# Shaping a nanobody against a helical face of an LprI-like domain

A tyrosine sits among acidic side chains on one of the target's helices, placing a broad aromatic ring beside a stretch of negative charge. The target is a lysozyme inhibitor LprI-like N-terminal domain-containing protein from Lysobacter, possibly just one domain of it, and the binder is a nanobody (VHH).

Target sequence: MTRPSYDHCLEQTEGVTPAIQECVDTEYEYQDKRLNDAYKALLTKLPQERHDGLREQQRAWIKKRDADCDTGPEPGQGQTLEANACLVDMTAARAGELEAMLAGA

Starting nanobody: QVQLVESGGGLVQPGGRLRLSCAASGFTFSIATMQWYRQSPGTERELVAAIYSSGGITDYGDSVKGRFTISRDNAKTTVYLEMNSLKPEDTATYYCSAEYRATEYWGRGTQVTVSS

The two are predicted to dock like this:
């Protein structure tokens, strides 16, 4: 789930593309760190024989995220912005999934 | 406009160490998967190491586990390969690779030669 500060940032841009991209980049960095922290914690908690499976799940998820958010060749600014927001949303969702796995471990 | 520039290769004796760098530009580095591959003449390129997202998820080829370490610095848009306990079998051209928005980009490579 993305942060309320992300929504507040977007509201203040008034549709200005560079300002929107700054909000998206800031939220992506947060969600990416959140994801990585959950993944590392899972590796610490899970027995070694589960580690390869988790790594494969992460590689598959990265491929899916990249495919789902793919703009195709020569995107415009709006398409690039939508793709970057897609990356934020998918990364936030995956971070939540890994955190739920960590809680159930 | 995507550019990947490797550096740090060279000639080193067995048991030595090297650090490779790959300076990246022209894309959003922080959401790219960065990789090192290597290739000797007459062989296929093989994955040496991969680092996903901002550095928490890494993979290594079996032959380099425990000897090589991949890392990234998002502020400098640079990926590194720390190579320790080098063996003659590590002799190859090492390539930096970026996977970004379903497209794979390649650097020109840097030569590492491990020989007496």
């Amino acid at each position: 789930m993305t942060r309320p500060s992300y929504d507040h940032c977007l509201e203040q841009t008034e549709g200005v593309t560079p300002a929107i991209q700054e909000c998206v980049d800031t939220e992506y960095e947060y969600q990416d760190k959140r994801l990585n922290d959950a993944y590392k914690a899972l590796l610490t908690k899970l027995p070694q024989e589960r580690h390869d499976g988790l790594r494969e799940q992460q590689r598959a998820w990265i491929k899916k995220r990249d495919a789902d958010c793919d703009t195709g060749p020569e995107p415009g600014q709006g398409q690039t912005l939508e793709a970057n927001a897609c990356l934020v949303d998918m990364t936030a969702a995956r971070a939540g999934e890994l955190e739920a796995m960590l809680a159930g471990a | 406009q995507v550019q990947l520039v490797e550096s740090g290769g060279g000639l080193v004796q067995p048991g030595g160490r090297l650090r490779l760098s790959c300076a990246a530009s022209g894309f959003t580095f922080s959401i790219a998967t960065m990789q090192w591959y290597r290739q000797s003449p007459g062989t296929e390129r093989e994955l040496v190491a991969a680092i996903y997202s901002s550095g928490g998820i890494t993979d290594y080829g079996d032959s380099v586990k425990g000897r090589f370490t991949i890392s990234r610095d998002n502020a400098k848009t640079t990926v590194y390969l720390e190579m320790n306990s080098l063996k003659p079998e590590d002799t190859a051209t090492y390539y930096c690779s970026a996977e970004y928005r379903a497209t794979e980009y390649w650097g020109r490579g840097t030569q590492v030669t491990v020989s007496s």

The structures here are computed rather than measured, so read every effect on binding as a prediction. Residues are numbered sequentially along each chain, without an antibody numbering scheme. Each mutant is built from and compared with the template, meaning the best design so far, and the mutations fall in the nanobody's binding loops, CDR1, CDR2 and CDR3.

## The CDR2 loop

The first mutant, Y52W+G56V+D59P, is predicted to be damaging. Neither it nor the starting nanobody settles into a reliable position on the target, so there are no contacts to compare. It enlarges an aromatic ring, replaces a flexible glycine and trades a charge for proline, and any of these could be responsible.

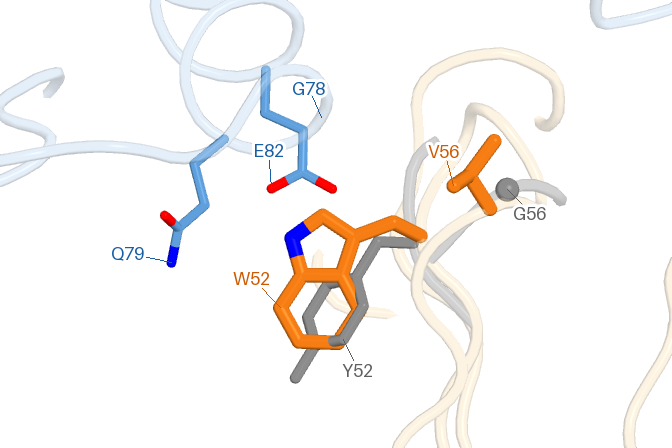
Y52W and G56V near target Gly78, Gln79 and Glu82, with the old binder laid onto the new pose, old side chains in gray, new ones in orange and target residues in blue. Here and below, any dashes link polar atoms that lie close in one sampled model; a bond that most other predictions lack is treated as absent in the text.

Y52I+S54T+G55K is also expected to hurt. The loop loses a ring and acquires two β-branched side chains and a positive charge. Its placement remains uncertain, so contacts cannot explain the result.

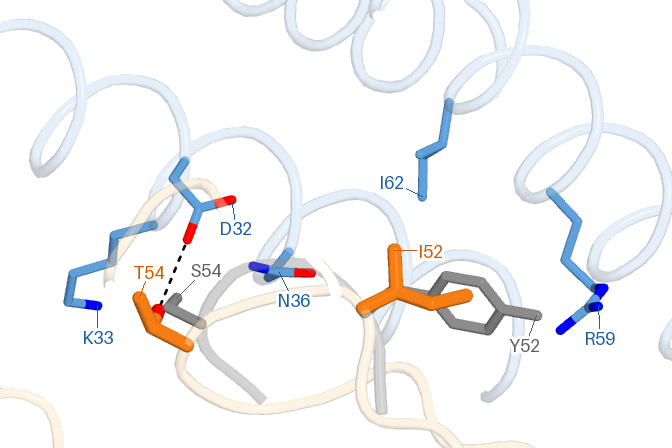
S54T and Y52I, shown with target Asp32, Asn36, Arg59 and Ile62.

S53Y on its own gives a predicted loss. Tyrosine keeps a hydroxyl but carries it much farther from the backbone than serine does. The position may prefer something small, although there is no dependable pose to check this against.

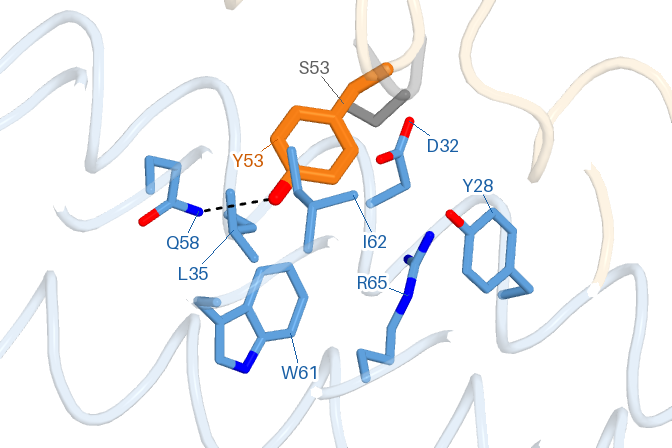
S53Y with target residues including Tyr28, Asp32, Trp61 and Arg65.

S53F is likewise predicted to be damaging, and the binding mode is still unresolved. Since the ring fares poorly with or without a hydroxyl, its bulk or the removal of serine is the likelier cause.

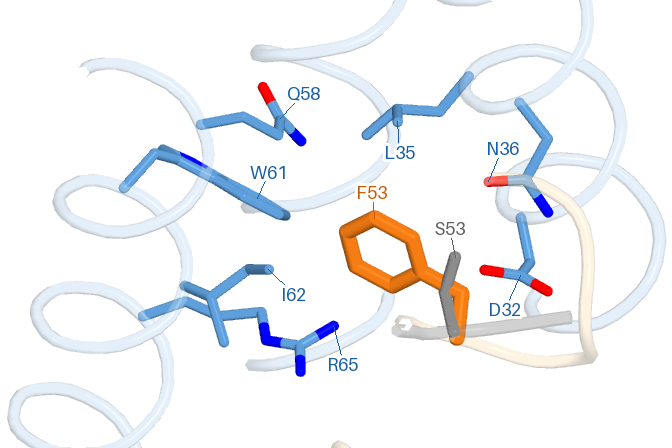
S53F with target residues including Leu35, Asn36, Trp61 and Ile62.

For G56N, the prediction is a loss. Glycine allows tight turns and close approaches, and asparagine may take up room that the loop needs. This is an inference from chemistry alone, as neither design has a trustworthy placement.

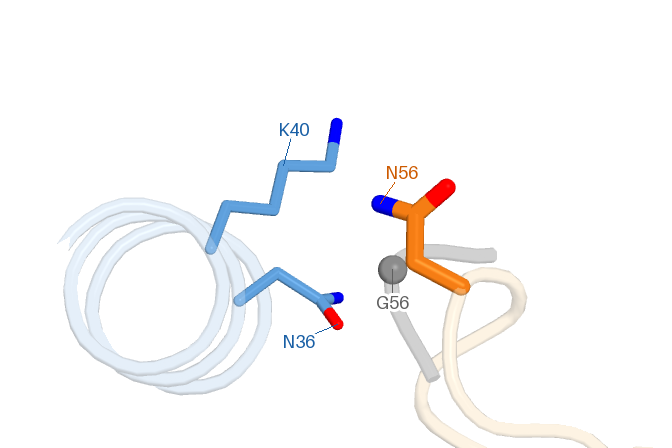
G56N beside target Asn36 and Lys40.

## The CDR1 loop

S30T is predicted to be tolerated, leaving the design about where it was. Threonine keeps the hydroxyl and adds a methyl group, but it forms no lasting contact with the target. The mutation is not carried forward.

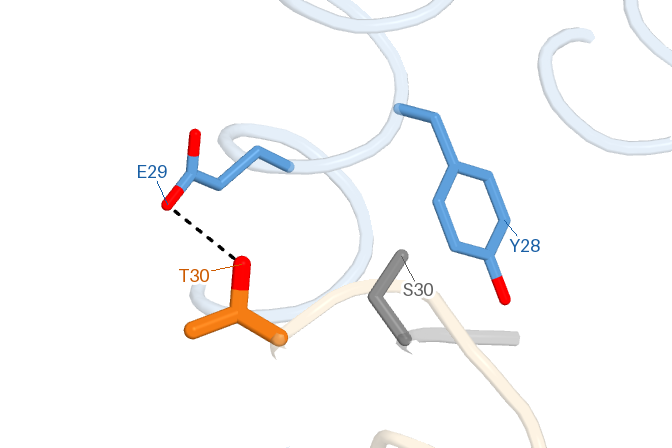
S30T with target Tyr28 and Glu29.

Next door, I31G is expected to hurt. It removes a whole hydrophobic side chain and loosens the backbone. Either effect could matter, and the uncertain poses cannot separate them.

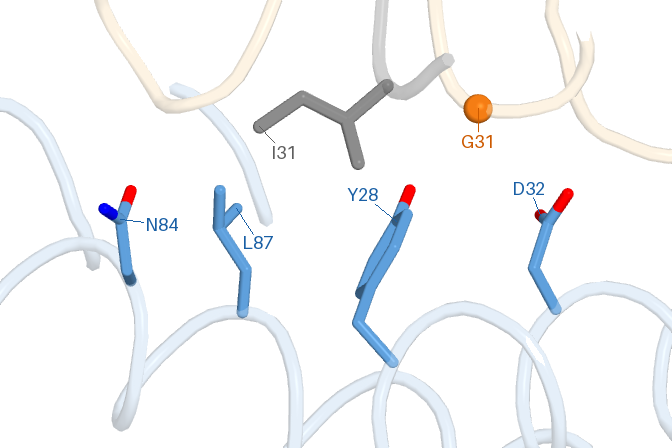
I31G with target Tyr28, Asp32, Asn84 and Leu87.

S30G comes out as neutral in the prediction, again without a well-defined pose. Serine, threonine and glycine perform about equally at binder position 30, which suggests that the starting design asks little of this side chain. The template keeps Ser30.

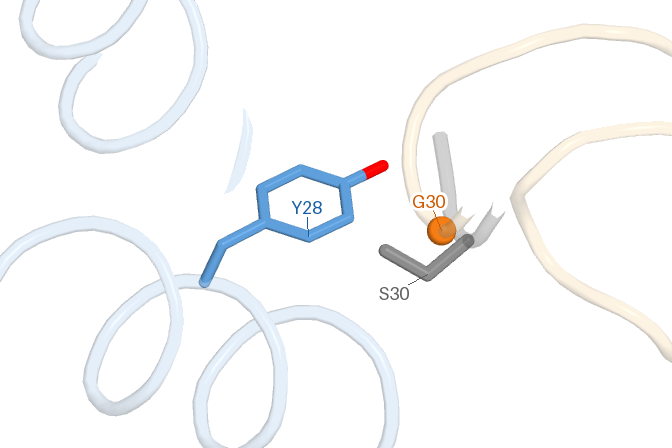
S30G alongside target Tyr28.

## CDR2 and CDR3

S53I+G56L+T58Y brings a predicted loss. All three mutations make CDR2 bulkier and more hydrophobic, yet no clear binding mode emerges. Their individual effects cannot be told apart.

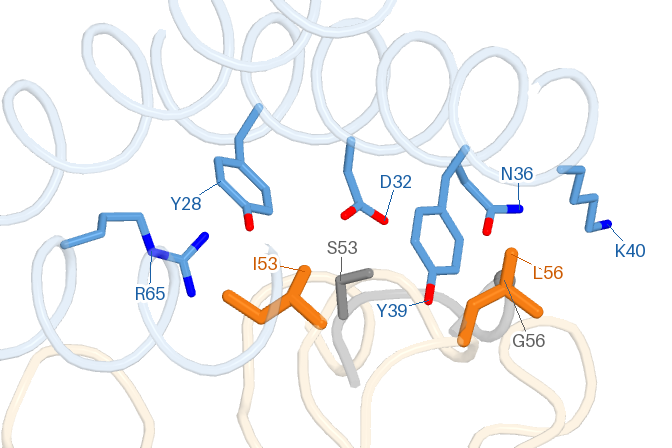
S53I and G56L with target residues including Asp32, Asn36, Tyr39 and Lys40.

G56V, now tested alone, is predicted to be damaging. There are no reliable contacts to consult, but both polar asparagine and nonpolar valine fall short of glycine here. That points to a need for space or backbone freedom at binder position 56.

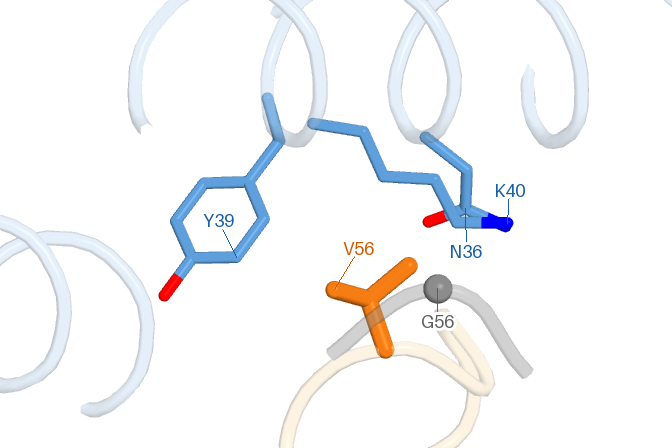
G56V with target Asn36, Tyr39 and Lys40.

S53R+I57S+A102H is expected to hurt. It puts a long cationic side chain into CDR2, removes a hydrophobic one from the same loop and adds an imidazole to CDR3. The nanobody's position stays ambiguous, leaving the cause open.

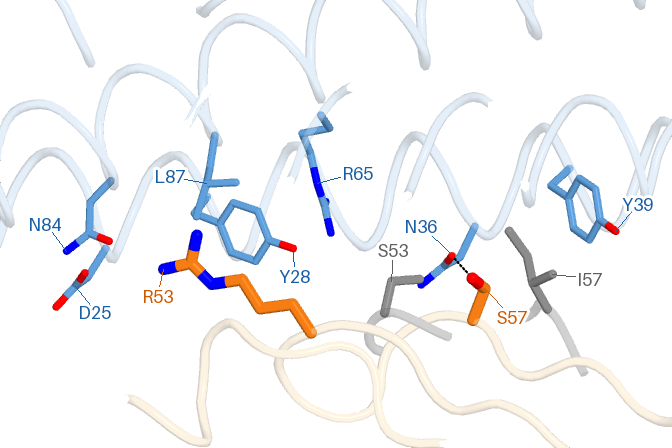
S53R and I57S with target residues including Asp25, Tyr28, Asn36 and Tyr39.

S54G+I57L+A102L yields a large predicted gain. Where the template has no settled pose, this mutant makes definite contacts through both loops. In CDR2, Gly54 forms a backbone hydrogen bond to target Lys40, and Leu57 lies against target Arg55, Gln58 and Arg59. In CDR3, Leu102 nestles against target Asp66, Cys69 and Leu87.

Leucine can suit such polar neighbors because arginine and glutamine have hydrocarbon stems beneath their polar tips, while target Cys69 and Leu87 offer a more conventional nonpolar surface. The three mutations arrive together, so none can take the credit alone. All are carried forward in the new template.

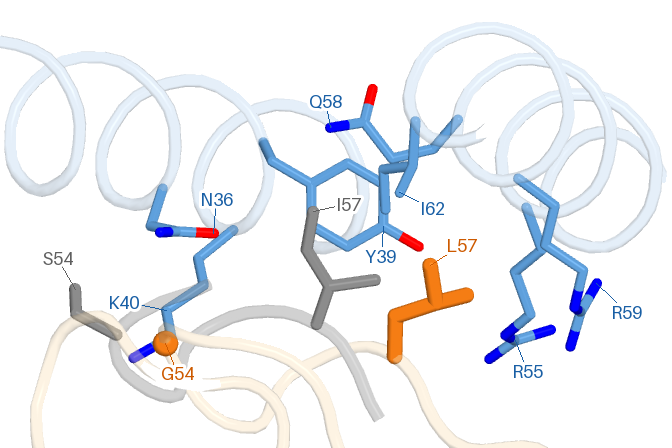
I57L and S54G with target residues including Lys40, Arg55, Gln58 and Arg59.

## Around target Lys40 and Arg59

On this template, G54D is predicted to be damaging. The backbone hydrogen bond to target Lys40 disappears, and the aspartate rests against target Asn36 and Tyr39 instead. An acid near a lysine might seem a natural match, but no salt bridge forms in the model. Glycine probably permits a backbone shape or closeness that aspartate cannot reproduce.

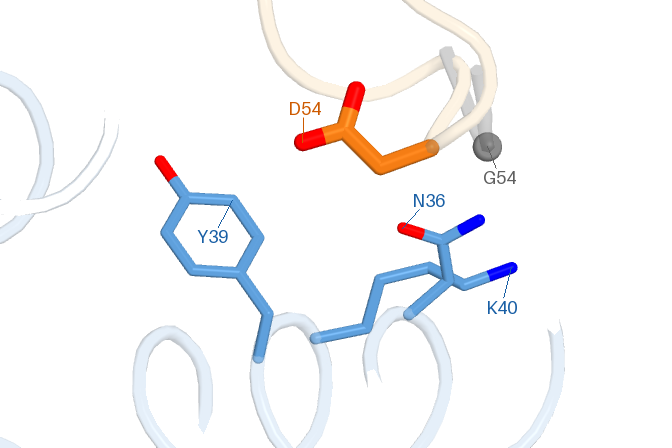
G54D with target Asn36, Tyr39 and Lys40.

D59P causes a large predicted loss. In the template, binder Asp59 leans on target Arg59 and forms a salt bridge with it, whereas the mutant has no dependable pose at all. Proline removes the charge, restricts the backbone and lacks an amide hydrogen, so the damage may reflect a distorted loop as well as the missing ion pair.

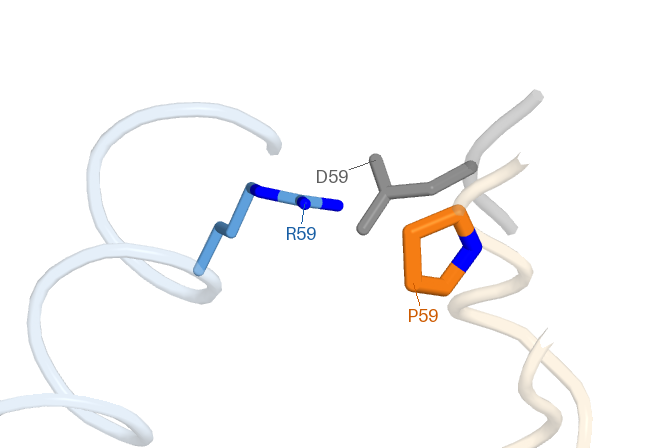
D59P on the binder, shown with target Arg59.

G54A+G56S+D59I is expected to hurt badly. It alters binder Gly54, which hydrogen-bonds to target Lys40, and binder Gly56, which only grazes target Tyr39, Lys40 and Leu43. It also removes the acid that pairs with target Arg59, and the nanobody no longer docks convincingly. The result agrees with the single mutants at these positions without showing which change costs most.

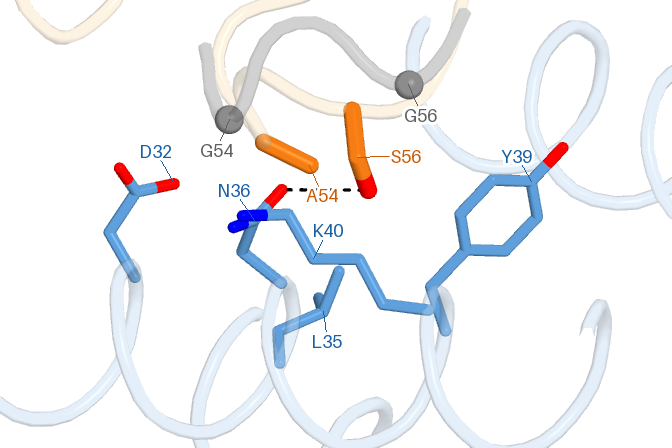
G56S and G54A with target residues including Asn36, Tyr39 and Lys40.

L57F is predicted to be strongly damaging. Binder Leu57 fits against target Arg55, Gln58 and Arg59, whereas phenylalanine meets Tyr39, Gln58 and Ile62, and the whole nanobody shifts. In CDR1, Thr28 loses target Glu29, while Ile31 leaves target Glu29 and Asp32 for Leu87. Target Arg55 picks up a backbone hydrogen bond with binder Thr58 and a salt bridge with binder Asp59.

These new contacts evidently do not compensate. The rigid ring probably cannot fit where leucine does, so one hydrophobic substitution rearranges the contacts of another loop.

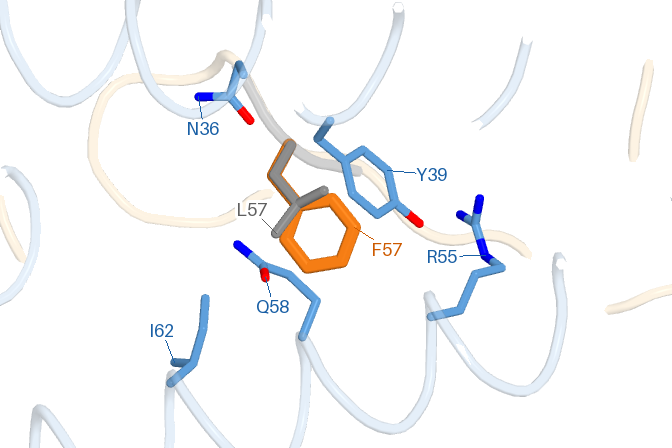
L57F with target Tyr39, Arg55, Gln58 and Ile62, the old binder laid onto the new pose.

## Around target Asp25, Tyr28 and Leu87

A large predicted loss follows from S30R+G54S+L102A. Binder Ser30 only brushes target Asp32, while the arginine replacing it forms a salt bridge with target Asp25 and lies against Tyr28. Binder Ser54 hydrogen-bonds to target Asp32 and Arg65 in place of glycine's link to Lys40. Binder Ala102 keeps none of leucine's steady packing with target Asp66, Cys69 and Leu87.

The nanobody sits in a different pose, so the new polar contacts do not simply add to the old interface. Losing the leucine is a plausible cause, but this mutant does not isolate it.

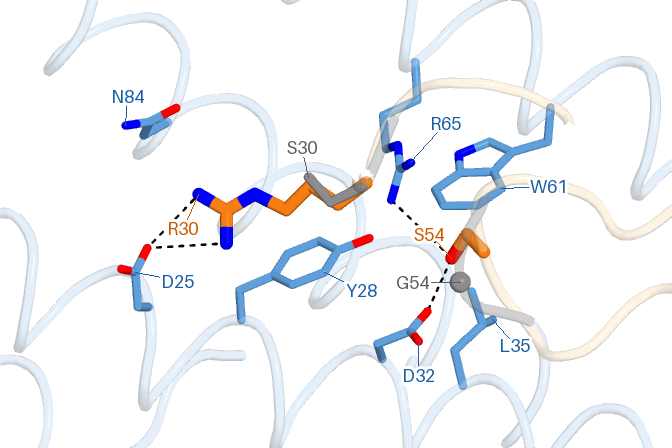
G54S and S30R with target Asp25, Tyr28, Asp32 and Arg65, the old binder laid onto the new pose.

R101Y is predicted to be advantageous. Binder Arg101 makes a salt bridge with target Asp25. Tyrosine gives that up, but it hydrogen-bonds to target Gln21 and Asp25 and sets its ring against Val24, Tyr28, Asn84 and Leu87. This part of the target mixes polar groups with nonpolar surface, and tyrosine probably does better because it serves both. Tyr101 joins the template.

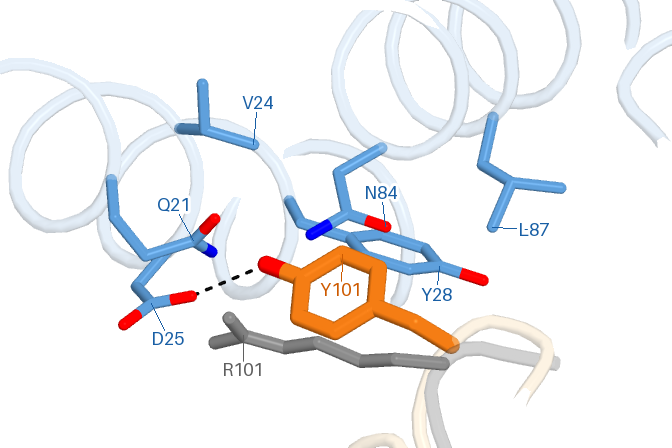
R101Y with target Gln21, Val24, Asp25, Tyr28, Asn84 and Leu87.

I31V+Y52R+Y101S is expected to hurt severely. In the template, binder Ile31 presses against target Tyr28, Glu29 and Asp32, binder Tyr52 covers target Ile62, and binder Tyr101 supplies both packing and hydrogen bonds. The mutant shortens the first, makes the second charged and strips the ring from the third, and its placement becomes uncertain. Weakening the packing in all three loops is a likely explanation, though each mutation's share is unknown.

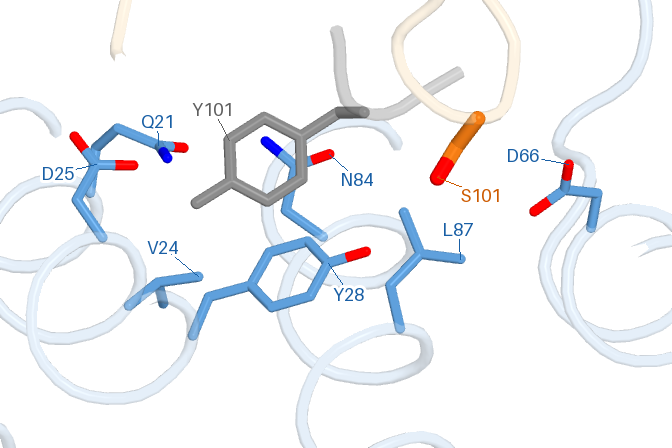
Y101S with target residues including Gln21, Asp25, Tyr28 and Leu87, the mutant laid onto the earlier design's pose.

## The whole interface

The best design carries S54G+I57L+R101Y+A102L. It represents a large predicted gain over the starting nanobody, and its interface is modeled with confidence.

Final nanobody: QVQLVESGGGLVQPGGRLRLSCAASGFTFSIATMQWYRQSPGTERELVAAIYSGGGLTDYGDSVKGRFTISRDNAKTTVYLEMNSLKPEDTATYYCSAEYYLTEYWGRGTQVTVSS

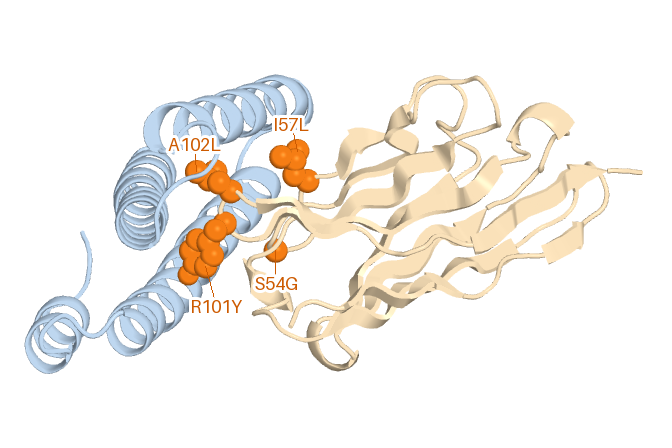
The final complex, with the target in pale blue, the binder in pale orange and the side chains that differ from the start as orange spheres.

The predictions favor a binder that spreads all three loops across this mostly helical site. In CDR3, they favor an aromatic side chain with a hydrogen-bonding tip at position 101, reaching target Gln21, Asp25 and Tyr28. Beside it, a leucine at 102 covers target Cys69 and Leu87, although its contribution is never tested alone. Binder Glu99 lies close to the like-charged target Asp66, a possible repulsion that no mutant examines.

In CDR2, the predictions favor small residues in the middle of the loop. These are Ser53, which hydrogen-bonds to target Asp32 and Asn36 in the final model, Gly54, with its backbone bond to target Lys40, and Gly56. On one side of them, binder Tyr52 meets target Ile62. On the other, target Arg59 is engaged by a medium-sized aliphatic side chain at binder position 57, a backbone hydrogen bond at 58 and an acid at 59. CDR1 adds packing through Thr28 and Ile31, while its position 30 accepts other small residues, at least in the starting design.

The changes to avoid, according to the predictions, are bulk at binder position 53, side chains at 54 or 56, phenylalanine at 57, proline at 59 and, more tentatively, trimming the packing residues at 31, 101 and 102. A new salt bridge or hydrogen bond is no assurance of a predicted gain, especially when it comes with a displaced pose.